# Fitting a nanobody to a PadR domain

How does a binder cover a surface that mixes greasy patches with charges? The site on this bacterial protein, a transcription regulator PadR N-terminal domain-containing protein, offers tyrosine-rich helices, strands bearing both valines and charged side chains, and a short loop. Burying its hydrocarbon releases water, but any polar group buried alongside needs a partner.

The target: MDAKSNFRRGSVELLVLHLLQEKDYYGYELSQNIKSRSNGIIDIPVGSLYPALYKLIDNGYITDYKQQAGKRLVRVYYHLEPEGKERLDLLLEDYYATNTGIQNILNYELKEGEE

The starting nanobody: QVQLVESGGGLVQAGGSLRLSCAASGRTLKYYAMGWFRQAQGKEREFVATIDWRDGETYYTNSVKGRFTISRDDATNTVYLQMNSLKPEDTAIYYCAALWGIVKYDPGDEEELLYWGQGTQVTVSS

Structure prediction before any mutation:
Amino acid sequence: MDAKSNFRRGSVELLVLHLLQEKDYYGYELSQNIKSRSNGIIDIPVGSLYPALYKLIDNGYITDYKQQAGKRLVRVYYHLEPEGKERLDLLLEDYYATNTGIQNILNYELKEGEE
Amino acid sequence: QVQLVESGGGLVQAGGSLRLSCAASGRTLKYYAMGWFRQAQGKEREFVATIDWRDGETYYTNSVKGRFTISRDDATNTVYLQMNSLKPEDTAIYYCAALWGIVKYDPGDEEELLYWGQGTQVTVSS
Repeated sequence: MDAKSNFRRGSVELLVLHLLQEKDYYGYELSQNIKSRSNGIIDIPVGSLYPALYKLIDNGYITDYKQQAGKRLVRVYYHLEPEGKERLDLLLEDYYATNTGIQNILNYELKEGEE
Repeated sequence: QVQLVESGGGLVQAGGSLRLSCAASGRTLKYYAMGWFRQAQGKEREFVATIDWRDGETYYTNSVKGRFTISRDDATNTVYLQMNSLKPEDTAIYYCAALWGIVKYDPGDEEELLYWGQGTQVTVSS
């Protein structure tokens, strides 16, 4: 549990920015799409999701706005800004580079004489 | 994590006024809408009023508009509900709440987004 949390914490920003390329989402939609598209493997609790959203807002990567969603609901939607798209591109590059590095370490085979 | 402590409830005659207070602990209040819900005996908990912590925008259920005013004090992390022109139908337990990213909430949806106080009784006699 805790080990999975550590890897996933670094990916919340990436996944949120990626989804917001498609359209503006409200927070619950972001959570549910991450869970469903990952087949339940990535299930971000609200206590992690919303602080991540507000950090993205503070950094200028996304904005939010309120929209009436029926008689009893006002939802907060999130919108990707151009700076957020640039951030996402950097995060994707770093993710793939890091993943490649990890795979090279995990798949390294000791050569005769290195033992 | 947010902890909420309500005060200010009591017994009041119809037409009277009460002021509820809710002190919140937590450095994450800028991420919340805060507000008040109420539950009359035998009924489901219902939305009363919320205030968006960031921009101060307020929302009220129709039955309290013009009579109740929600406000906040950032320096003390306190939200207030000024209740004027009270009616017997306002009798209920009033709960302070903190809401992630939702400024108006229908109980039963996304319940894990809420922190609740223990409640304070308001009784309005005719």

All structures and outcomes here come from computation, not experiment. Numbering runs sequentially along each chain, without an antibody scheme. Each step mutates the binder and is compared with the working design, the best so far.

## Step 1: W100P

W100, in CDR3, lies against target V46, G47, Y50 and P51. Is predicted binding gained or reduced with proline there?

Result: Gained, and W100P is kept. Proline touches only V46 and Y50, and the pose shifts: binder Y31, Y32 and I102 reach target P51, Y50 and R75, while binder K30 loses its salt bridge to target D58. A smaller, stiffer residue may let the loops settle better.

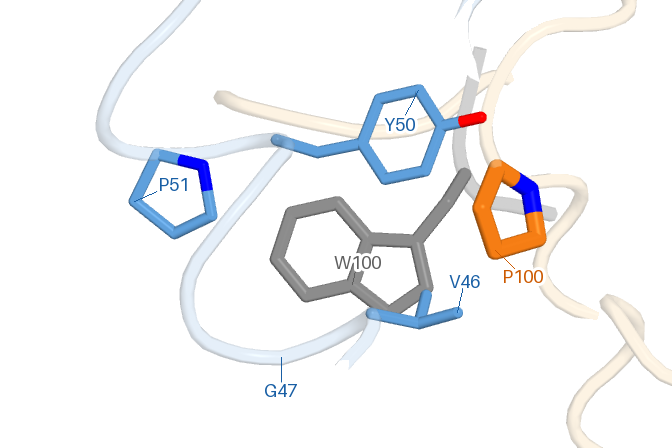
W100P beside target V46, G47, Y50 and P51, with the old side chain gray, the new one orange and target residues blue. Here and below, any dashes link polar atoms that lie close in one sampled model; a bond that most other predictions lack is treated as absent in the text.

## Step 2: Y32F/D52T

Y32, in CDR1, contacts target Y50, and D52, in CDR2, forms a salt bridge with target K66. Is modelled binding enhanced by Y32F/D52T?

Result: No, greatly diminished, with no reliable pose. Losing either the hydroxyl or the charge could be responsible.

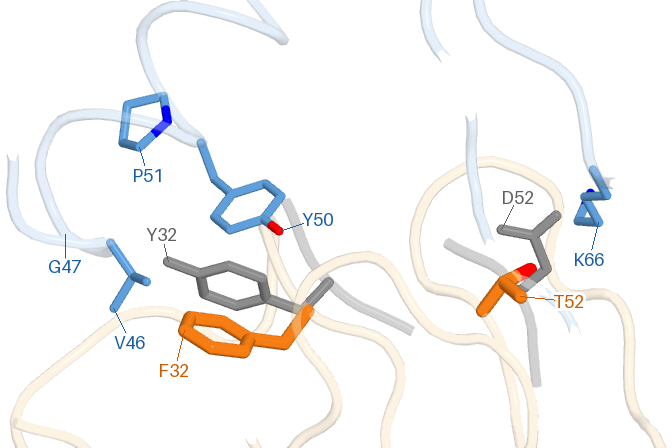
Y32F/D52T with target Y50 and K66.

## Step 3: K104Y

K104, in CDR3, rests on target V74, and their backbones share a hydrogen bond. Is K104Y predicted to make the binder stickier?

Result: No, likely less sticky. Tyrosine spreads over target R72, L73 and V74, but the backbone bond disappears, as do contacts made by binder Y32, D106 and Y115. The added surface apparently cannot repay those losses.

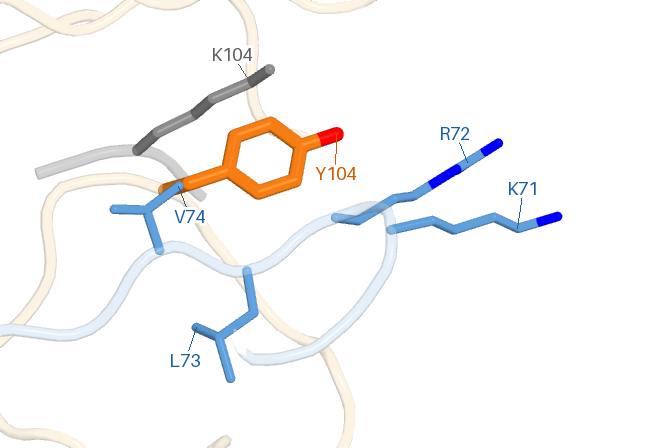
K104Y with target R72, L73 and V74.

## Step 4: V103I/Y105N

In CDR3, V103 nestles against target K66 and V74 and bonds to the V74 backbone, while Y105 touches target L73. Does V103I/Y105N raise, lower or preserve predicted binding?

Result: Lowers it sharply, and the binder cannot be placed with confidence. Isoleucine may crowd the strand, or asparagine may suit the leucine poorly.

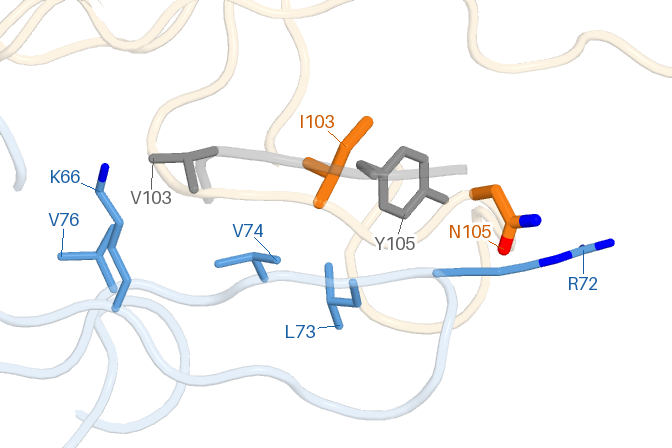
V103I/Y105N laid onto the earlier design's pose, with target K66, L73 and V74.

## Step 5: Y105P/D109K

Y105 still leans on target L73, and D109, also in CDR3, has no steady partner. Is computed binding gained or reduced with Y105P/D109K?

Result: Gained, and both mutations join the working design. Each new residue only grazes the target loop, but the pose shifts. Binder Y31 trades target P51 for I57 and a hydrogen bond to D58, and binder K30 regains D58. The benefit seems indirect, perhaps through loop shape, and cannot be assigned to either mutation.

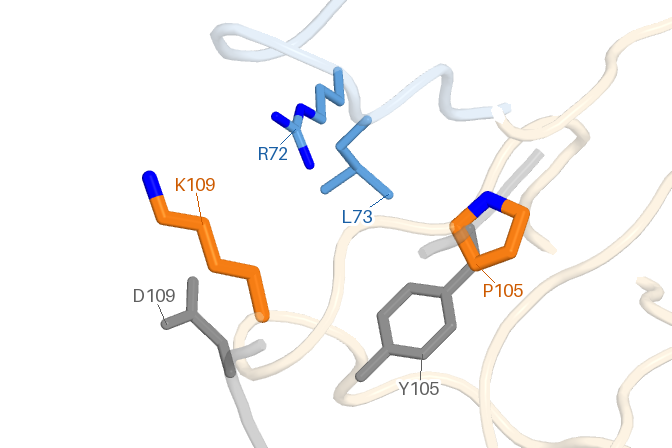
Y105P/D109K with target R72 and L73.

## Step 6: V103W/L113H

V103 holds its place against target K66 and V74, and L113, further along CDR3, meets target V46. Does V103W/L113H enhance predicted binding?

Result: No, it is much diminished, and no dependable complex emerges. Tryptophan could be too bulky, or histidine too polar beside valine.

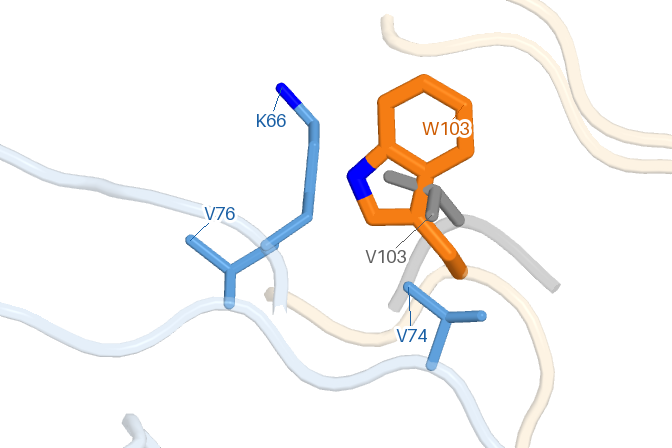
V103W with target K66, V74 and V76.

## Step 7: G101Y

G101, in CDR3, makes a backbone hydrogen bond with target V76. Is G101Y expected to make the binder stickier?

Result: No, likely far less sticky, with no trustworthy pose. Glycine allows close approach and unusual backbone angles, and a large ring probably interferes with one or both.

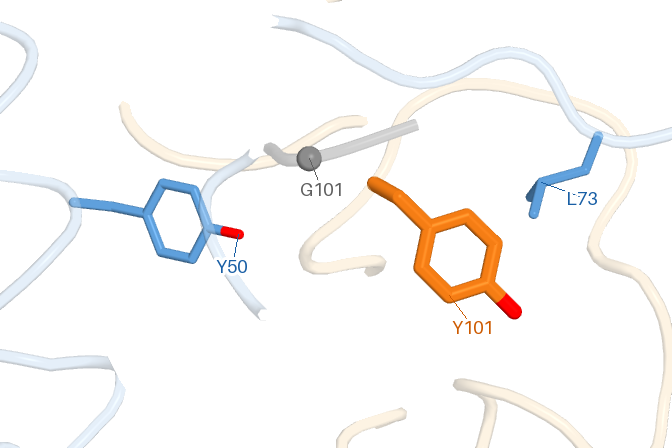
G101Y with target Y50 and L73.

## Step 8: Y31E/V103G

Y31, in CDR1, lies across target Y54, I57 and D58 and hydrogen-bonds to D58; V103 sits on target K66 and V74. Consider Y31E/V103G. Does it raise, lower or preserve modelled binding?

Result: Lowers it steeply, leaving the pose uncertain. Glutamate could repel D58, while glycine removes packing and loosens the backbone.

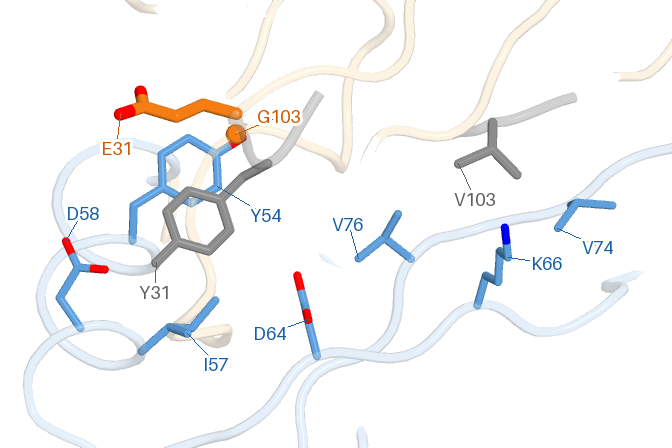
Y31E/V103G laid onto the earlier design's pose, with target Y54, I57, D58, K66 and V74.

## Step 9: G101N/K104H

G101 and K104 pair through their backbones with target V76 and V74, respectively. Is predicted binding gained or reduced with G101N/K104H?

Result: Greatly reduced. Both backbone bonds survive, and asparagine and histidine reach target Y50 and R72. However, binder E112 loses its hydrogen bond to target Y50 and its salt bridge to R75, so the new side chains may displace better partners.

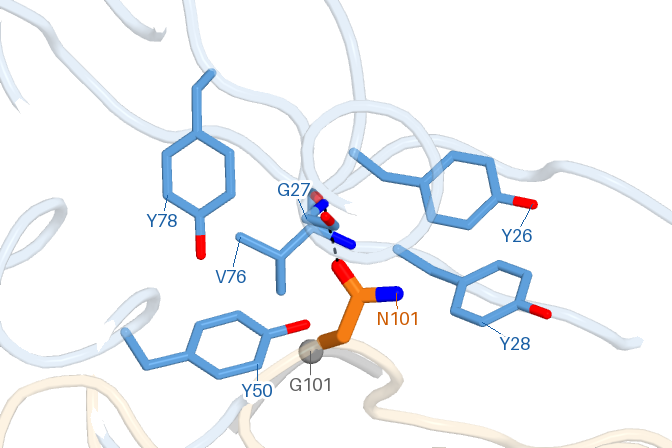
G101N with target Y28, Y50, V76 and Y78.

## Step 10: Y32V

Y32 now rests on target Y54. Is computed binding enhanced by Y32V?

Result: No, essentially unaltered, and the working design keeps tyrosine. Valine scarcely reaches Y54, suggesting that this ring contact contributes little.

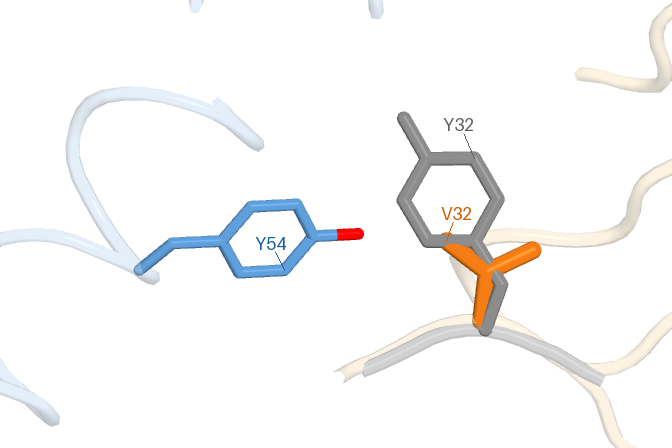
Y32V with target Y54.

## Step 11: P105F

P105 only brushes target R72 and L73. Is P105F predicted to make the binder stickier?

Result: No, likely much less sticky. Phenylalanine brushes the same residues, so contacts do not explain the drop. Proline's restraint on the backbone may be what counts in this version of the loop.

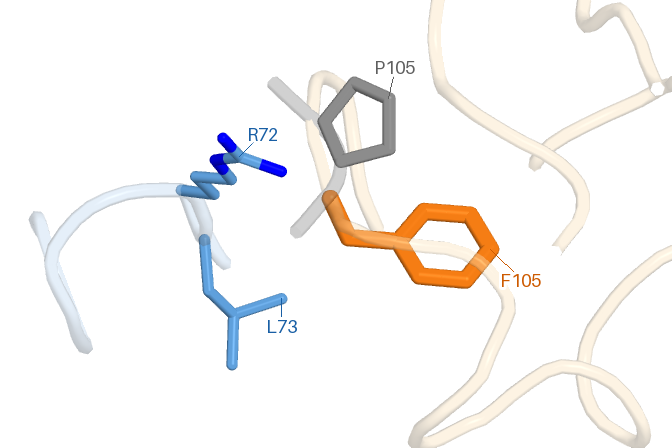
P105F with target R72 and L73.

## Step 12: D52F/V103E

D52 pairs with the charge of target K66, and V103 contacts both K66 and V74. Does D52F/V103E raise, lower or preserve expected binding?

Result: Lowers it severely, with no convincing placement. A salt bridge is removed and a charge is put where valine packed; burying that charge could be costly, even near a lysine.

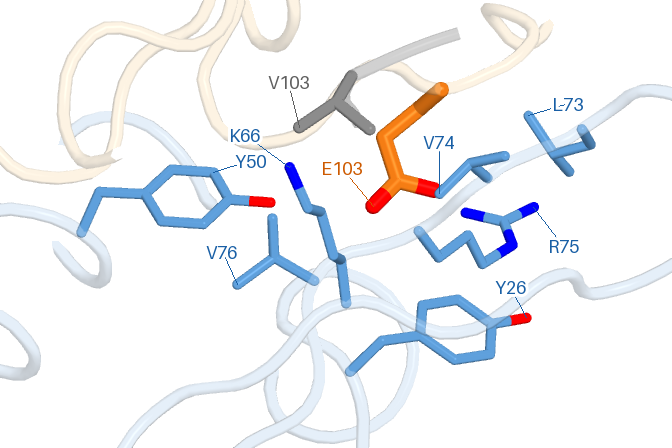
V103E laid onto the earlier design's pose, with target K66, V74 and V76.

## Step 13: P100F/K104A

P100 touches target Y50, and K104 packs and hydrogen-bonds with target V74. Is modelled binding gained or reduced with P100F/K104A?

Result: Reduced by a wide margin. Both positions keep their contacts, and binder D106 gains hydrogen bonds to the target loop, though binder Y31 leaves target I57. These changes hardly account for so large a fall; losing proline's rigidity is one possibility.

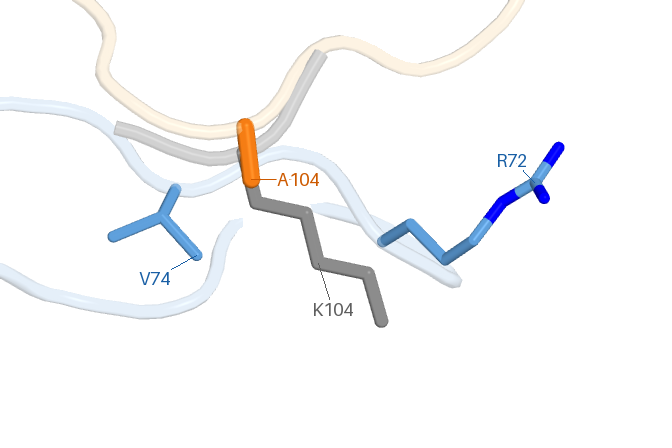
K104A with target R72 and V74.

## Step 14: T28N/D52W

T28, in CDR1, has no lasting contact, while D52 forms its salt bridge with target K66. Is predicted binding enhanced by T28N/D52W?

Result: Yes, enhanced, and both mutations are carried forward. Asparagine meets target Y54, and tryptophan covers target Y65, K66 and V76. Binder E111 gains a salt bridge to target R75, while binder R54 and I102 lose some packing. With binder D55 and E57 still pairing with K66, covering the lysine's hydrocarbon stem may be worth more than another charge, though neither mutation is tested alone.

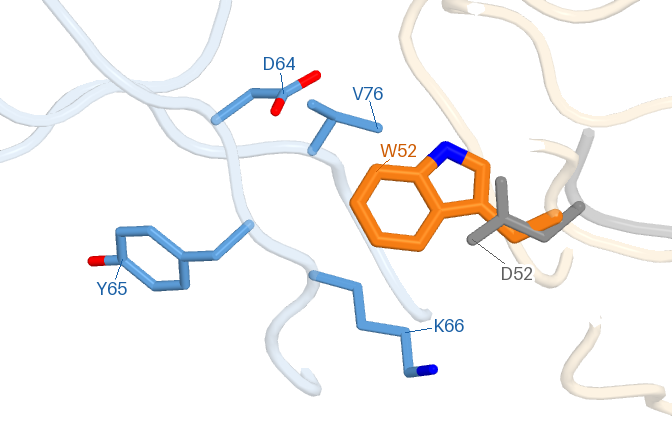
D52W with target D64, Y65, K66 and V76.

## Step 15: N28R/Y31R

N28 touches target Y54; Y31 contacts target Y54 and I57 and hydrogen-bonds to D58. Is N28R/Y31R expected to make the binder stickier?

Result: No, likely far less sticky. Both arginines form salt bridges with D58, but position 31 loses I57 and binder I102 leaves target L73. Exposed ion pairs compete with water and may be poor substitutes for that packing.

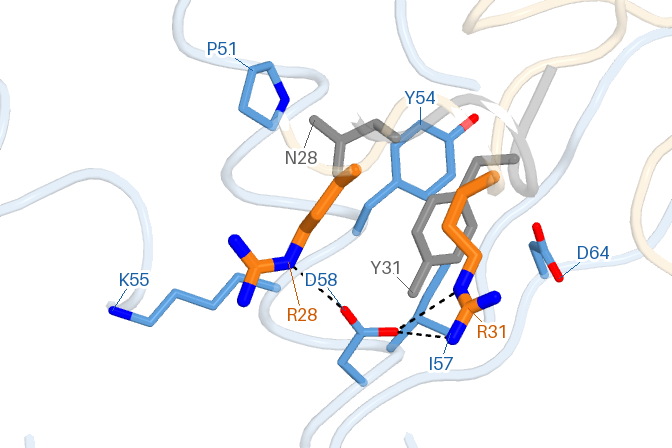
N28R/Y31R with target Y54, K55, I57 and D58.

## Step 16: D55S/I102L

D55, in CDR2, forms a salt bridge with target K66, and I102, in CDR3, lies on target L73. Does D55S/I102L raise, lower or preserve computed binding?

Result: Lowers it markedly, and the pose is left unresolved. The lost charge may matter, as may losing isoleucine's strand-favoring branch near the backbone.

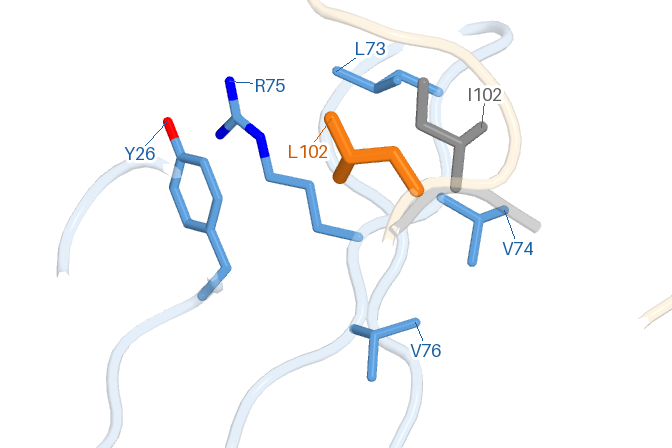
I102L with target L73, V74, R75 and V76.

## What this target wants

The best design comes from step 14 and carries T28N/D52W/W100P/Y105P/D109K. Its predicted binding is far better than that of the start, with moderate confidence in the interface.

Its sequence: QVQLVESGGGLVQAGGSLRLSCAASGRNLKYYAMGWFRQAQGKEREFVATIWWRDGETYYTNSVKGRFTISRDDATNTVYLQMNSLKPEDTAIYYCAALPGIVKPDPGKEEELLYWGQGTQVTVSS

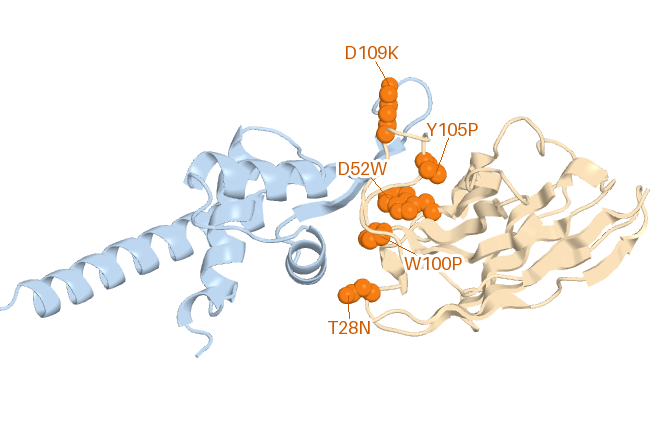
The final complex, with the target pale blue, the binder pale orange and side chains that differ from the start as orange spheres.

The predictions favor a CDR3 whose backbone pairs with target V74 and V76 through G101, V103 and K104. They favor glycine at 101, lysine at 104 and prolines at 100 and 105, with branched hydrophobic side chains at 102 and 103 against target L73 and V74. Every variant that changes 103 fares badly, although each carries a second mutation.

Around target K66, the preferred arrangement is binder W52 for packing and acidic D55 and E57 for charge, while binder R54 and E111 pair with target D64 and R75. On the helix, binder Y31 supplies both a ring for target Y54 and I57 and a hydroxyl for D58, with binder N28 alongside. Position 32 tolerates valine.

The predictions argue against aromatic rings at 101, 104 and, in the final loop, 105. More tentatively, they discourage charges at 31 or 103. Extra contacts are a poor guide here: several variants add them and still lose predicted binding.